The target was a nuclear transport factor 2 family protein from Streptosporangiales.

Target sequence: MTDIVTDLLRAEARRDVTSMAALLADDVVFEMPFAEPPSSVHGREALQKLLEEFLHGFYTEFTLHDIEVTPAHENGKYFAEYNSTGKAAAKDHEYRQRYAAVFQVHDGKITTWREYFNPLPLRAALA

Starting nanobody, numbered sequentially along the chain: EVQLVESGGGLVQAGGSLRLSCVASGIGPLTDLLAWYRQPPGNERDWVATIEGEETDYADSVKGRFTVSRDNAKNTLYLQMNSLEPEDTATYYCWDVDAVIWGQGTLVTVSS

All structures and binding changes described here were computational predictions rather than measurements.

The first variant placed threonine at Gly28, serine at Thr31 and tryptophan at Asp57, which likely made the nanobody a tighter binder than the starting design. In CDR2, Asp57 had formed a salt bridge with target Lys91, whereas the tryptophan lay against target Ala127. Binder Thr50 also gained contact with target Leu126. In CDR1, Thr28 grazed target Pro37, and Ser31 made no steady contact. No single mutation could be credited, and all three were carried forward.

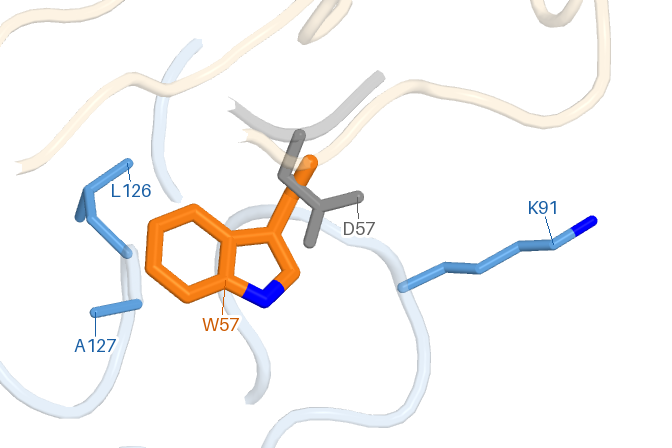
Tryptophan in place of Asp57 near target Lys91, Leu126 and Ala127, with the old side chain gray, the new one orange and target residues blue. Throughout, dashed lines are the polar contacts of just the one model drawn; the text counts only contacts that most of the models share.

Glycine in place of Trp95 was evaluated next, and was predicted to bind far more weakly than the best design so far. This CDR3 tryptophan had rested on target Phe54, Phe58 and Leu126. With glycine, no reliable complex emerged, probably because the position needed a side chain to cover that hydrophobic patch.

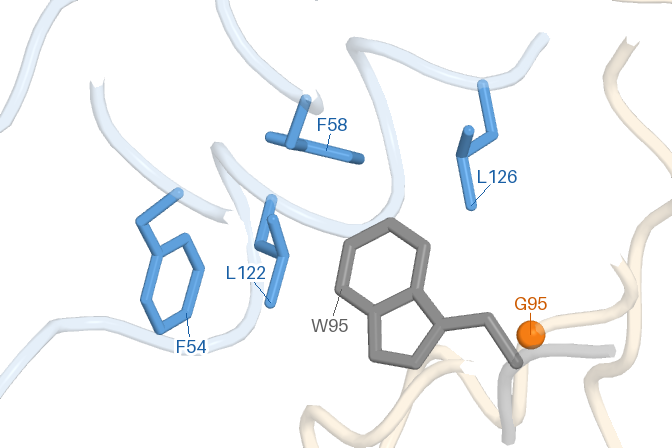
Glycine in place of Trp95, with target Phe54, Phe58, Leu122 and Leu126.

With glycine in place of Leu33, modelled binding deteriorated sharply. The CDR1 leucine had lain against target Arg123 and Leu126, and the variant could not be placed with confidence. Removing the side chain presumably left these helix residues uncovered and may have loosened the binder's backbone.

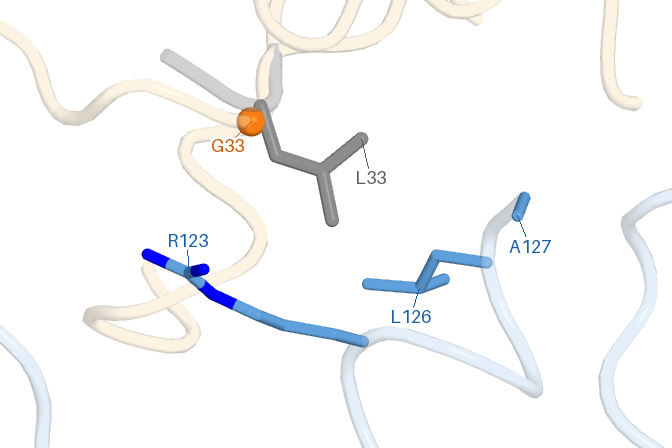
Glycine in place of Leu33, with target Arg123, Leu126 and Ala127.

For serine in place of Val97, the computed interface bound much worse. The valine, in CDR3, had met target Leu122 and Leu126, and without it the binding mode became uncertain. A small polar side chain was probably a poor partner for leucines, which offer its hydroxyl no hydrogen bond.

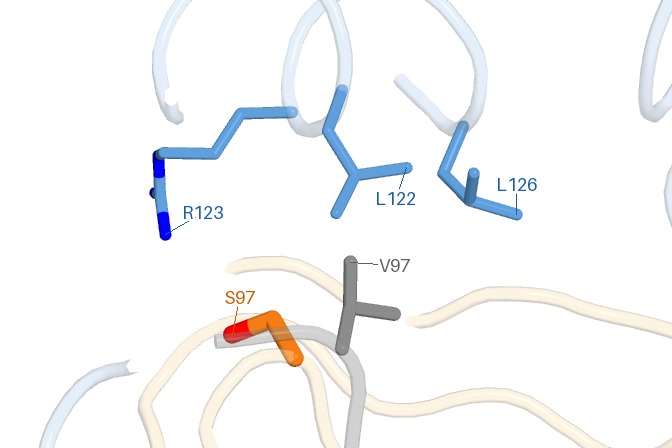
Serine in place of Val97, overlaid on the earlier pose, with target Leu122, Arg123 and Leu126.

The next mutation, leucine in place of Ala35, hurt predicted binding. The CDR1 alanine had only brushed target Leu126, and leucine met it more fully. However, binder Arg45, Trp47 and Thr50 lost their packing against target Glu53, Ala89 and Leu126, respectively. Although Trp47 and binder Trp102 found new partners, the extra bulk appeared to shift the interface unfavorably, and alanine was retained.

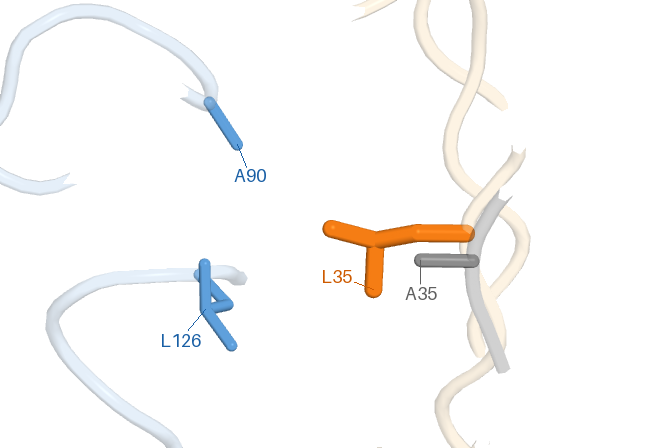
Leucine in place of Ala35, with target Ala90 and Leu126.

Leucine in place of Trp95 likely made the nanobody a tighter binder than the best design so far. The leucine kept contact with target Phe58 but gave up Phe54 and Leu126, while the binder's framework residues Tyr37 and Trp102 came against Phe58 and Phe54, respectively. A smaller side chain that was still hydrophobic may have let these neighbors settle onto the target. Leu95 was carried forward.

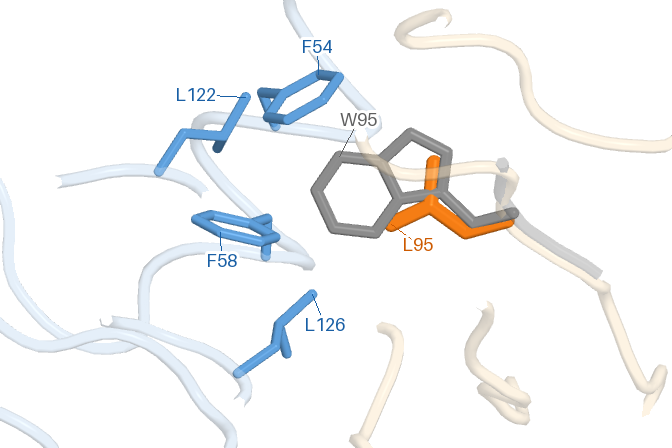
Leucine in place of Trp95, with target Phe54, Phe58, Leu122 and Leu126.

When tryptophan was evaluated in place of Leu33, the nanobody was expected to bind far more weakly. No dependable arrangement replaced the leucine's fit against target Arg123 and Leu126. Taken with the glycine variant, this suggested a space that needed filling but could not hold a large ring.

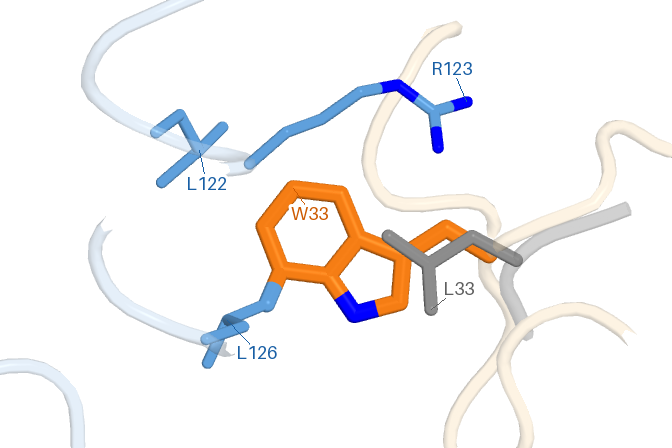
Tryptophan in place of Leu33, with target Leu122, Arg123 and Leu126.

After glutamate was introduced in place of Val100, predicted binding fell steeply. This CDR3 valine had nestled among target Met32, Phe54 and Phe117, and the variant had no well-defined pose. Burying a carboxylate in such nonpolar surroundings would strip away its water without supplying a countercharge.

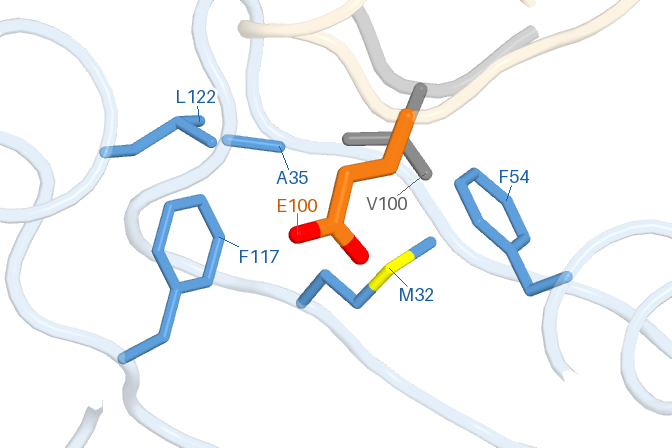
Glutamate in place of Val100, with target Met32, Ala35, Phe54, Phe117 and Leu122.

For the variant with glutamate in place of Asp32, leucine in place of Glu52 and tyrosine in place of Asp98, the modelled interface bound far worse. Glu52 and Asp98 had both formed salt bridges with target Arg123, which Asp32 lightly touched. No convincing complex remained. Losing acidic partners for the arginine was a plausible cause, although the mutations were not separated.

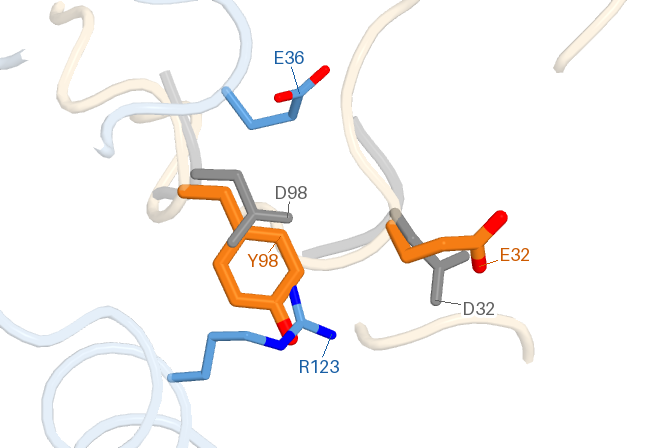
Tyrosine in place of Asp98 and glutamate in place of Asp32, overlaid on the earlier pose, with target Glu36 and Arg123.

Another combination, asparagine in place of Asp32, histidine in place of Tyr58 and phenylalanine in place of Leu95, hurt computed binding. Binder positions 32 and 58 remained marginal to the interface. Phe95 reached target Phe54 and Leu126 instead of Phe58, and the contacts that binder Tyr37 and Trp102 had gained with Leu95 disappeared. The ring may have kept these neighbors away, as tryptophan apparently had, but its effect was not isolated.

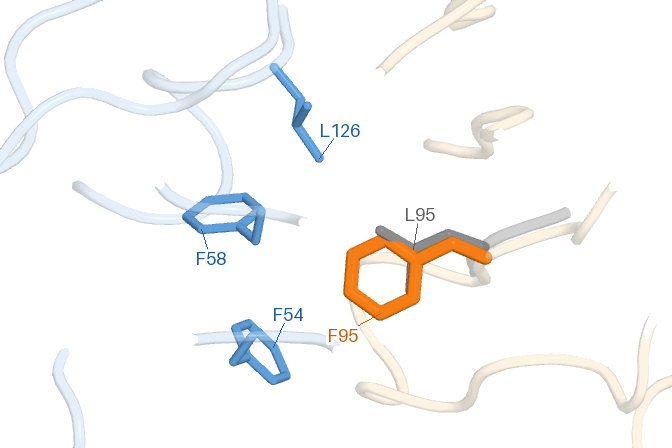
Phenylalanine in place of Leu95, with target Phe54, Phe58 and Leu126.

Tyrosine in place of Leu33, together with isoleucine in place of both Leu95 and Val97, likely made the nanobody a much looser binder. The original residues had covered target Phe58, Leu122, Arg123 and Leu126, and the variant found no trustworthy pose. Crowding at position 33 would have matched the tryptophan result, though any of the mutations could have contributed.

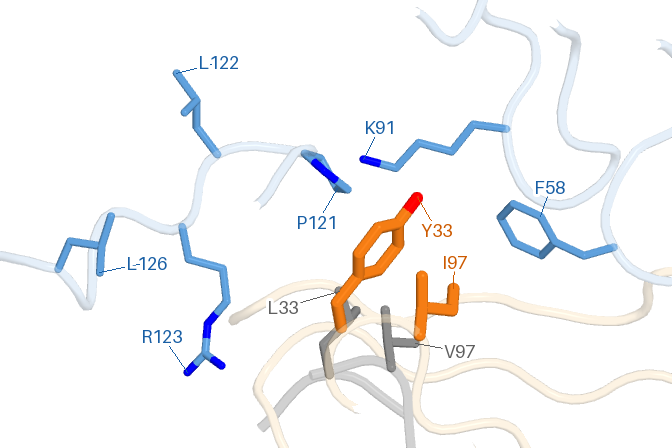
Tyrosine in place of Leu33 and isoleucine in place of Val97, with target Phe58, Lys91, Pro121, Leu122, Arg123 and Leu126.

Evaluated alone, isoleucine in place of Val97 was predicted to bind more strongly than the best design so far. It kept the valine's contacts with target Leu122 and Leu126 and extended to Phe54 and Phe58. Binder Ala35 and Tyr37 also closed onto Leu126, and Asp32 formed a salt bridge with target Arg123. The added carbon seemed to fill spare hydrophobic space, so the preceding loss probably arose from the other mutations or their combination. Ile97 was carried forward.

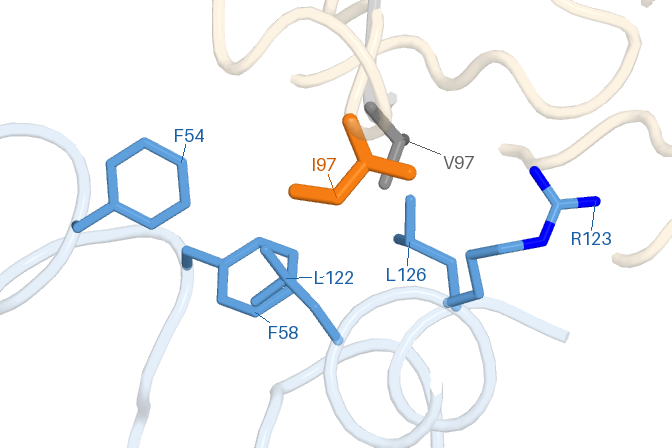
Isoleucine in place of Val97, with target Phe54, Phe58, Leu122, Arg123 and Leu126.

With alanine in place of Trp57, expected binding remained comparable. The contact with target Ala127 gave way to a faint one with Lys91. Binder Thr50 lost a hydrogen bond to the backbone of target Leu126, while binder Trp47 regained contact with Lys91. The large ring therefore seemed dispensable, although the best design so far kept it.

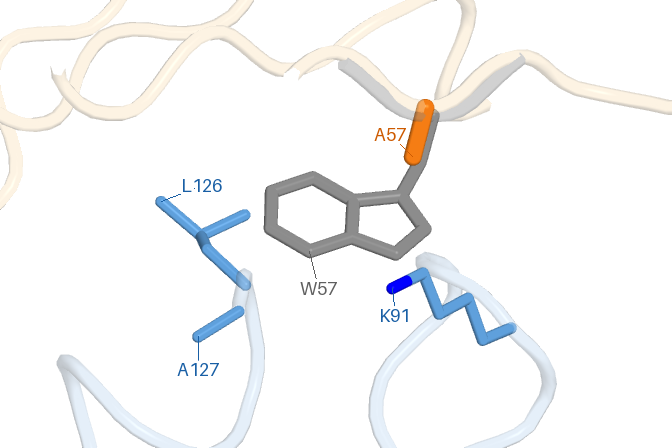
Alanine in place of Trp57, with target Lys91, Leu126 and Ala127.

For glutamine in place of Asp32, with tyrosine in place of both Leu95 and Val100, the predicted interface bound far worse. The complex could no longer be modelled reliably. Glutamine lacked the charge that had paired with target Arg123, and the tyrosines may have overfilled the sites beside target Phe58 and among Met32, Phe54 and Phe117. These effects could not be distinguished.

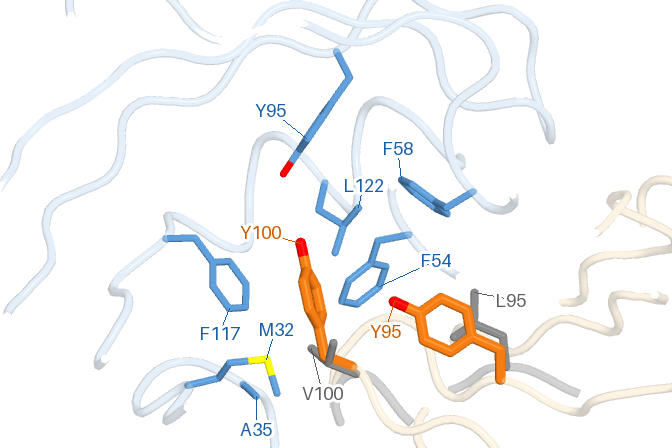
Tyrosine in place of binder Val100 and Leu95, with target Met32, Ala35, Phe54, Phe58, Tyr95, Phe117 and Leu122.

A CDR1 variant, with glycine in place of Asp32, proline in place of Leu33 and valine in place of Ala35, severely hurt modelled binding. This stretch had supplied a salt bridge to target Arg123 and nonpolar contacts with Leu126 and Ala127. Its binding mode was now unresolved, perhaps through lost charge, a distorted backbone or added bulk.

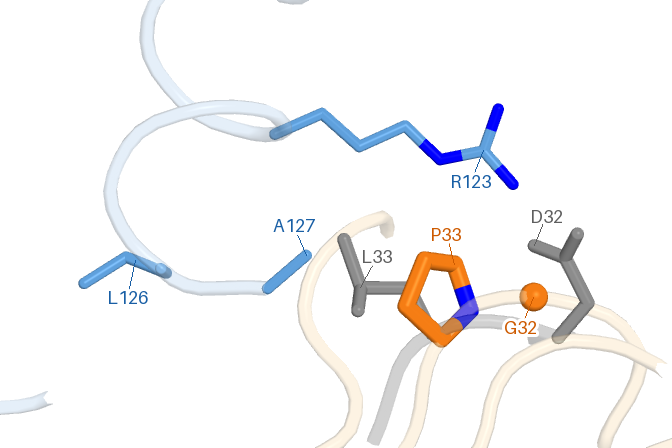
Proline in place of Leu33 and glycine in place of Asp32, with target Arg123, Leu126 and Ala127.

Valine in place of Ile97, threonine in place of Asp98 and histidine in place of Ala99 likely made the nanobody a far looser binder. Asp98 had paired with target Arg123, and the backbone at positions 98 and 99 had hydrogen-bonded to target Glu36 and Ser39. No credible pose was found. Since earlier designs had accommodated valine, the other mutations were the likelier causes.

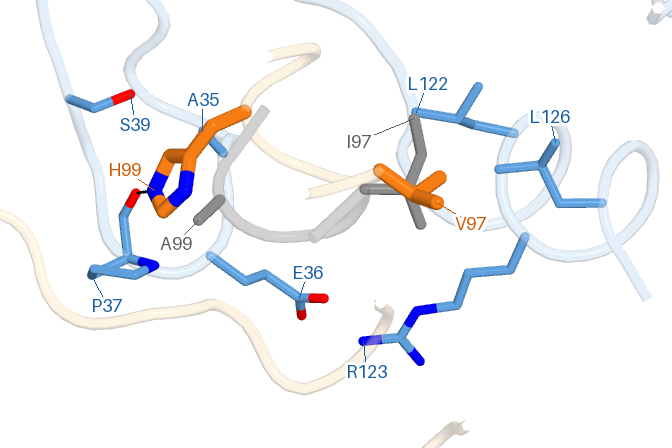
Histidine in place of Ala99 and valine in place of Ile97, with target Ala35, Glu36, Pro37, Ser39, Leu122, Arg123 and Leu126.

Glutamate in place of Asp32, glutamine in place of Ile97 and glycine in place of Asp98 were evaluated together, and the variant was computed to bind much more weakly. Its placement was uncertain. Glutamine put a polar group where isoleucine had met the target's phenylalanines and leucines, and glycine removed a partner of target Arg123. Either could have mattered, as could the longer acid at position 32.

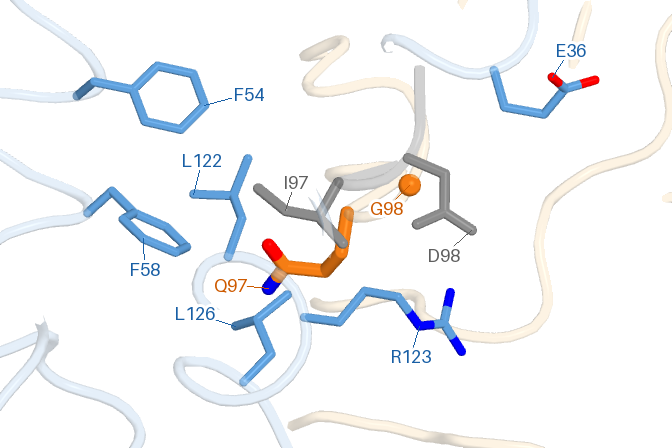
Glutamine in place of Ile97 and glycine in place of Asp98, overlaid on the earlier pose, with target Glu36, Phe54, Phe58, Leu122, Arg123 and Leu126.

With methionine in place of Ala35, predicted binding deteriorated greatly. Alanine had by then fitted against target Leu126, and the longer side chain yielded no stable placement. As with leucine, the position appeared to have little room to spare.

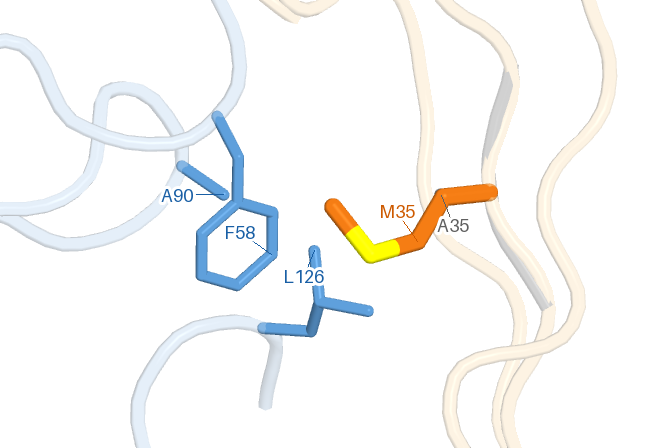
Methionine in place of Ala35, overlaid on the earlier pose, with target Phe58, Ala90 and Leu126.

The best design overall carried Thr28, Ser31, Trp57, Leu95 and Ile97. Its interface was modelled with confidence, and it was predicted to bind far better than the starting nanobody.

Final sequence: EVQLVESGGGLVQAGGSLRLSCVASGITPLSDLLAWYRQPPGNERDWVATIEGEETWYADSVKGRFTVSRDNAKNTLYLQMNSLEPEDTATYYCLDIDAVIWGQGTLVTVSS

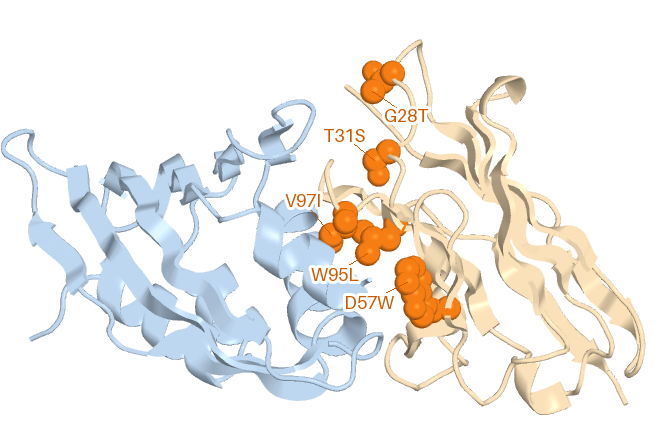
The final complex, with the target pale blue, the binder pale orange and side chains differing from the start as orange spheres.

The predictions favored closely fitted aliphatic side chains over the target's hydrophobic surface of Met32, Phe54, Phe58, Phe117, Leu122 and Leu126. On the binder, these were leucine at 33 and 95, isoleucine at 97, valine at 100 and a small alanine at 35, flanked by framework Tyr37 and Trp102. They also appeared to favor keeping binder Asp32, Glu52 and Asp98 around target Arg123, along with the CDR3 backbone bonds to target Glu36 and Ser39, although these positions were changed only in combinations. Binder position 57 accepted either a large or a small side chain. The predictions argued against glycine at 33 or 95, polar or charged groups at 97 or 100, large rings at 33 and added bulk at 35, and at 95 they preferred leucine to tryptophan despite its smaller reach.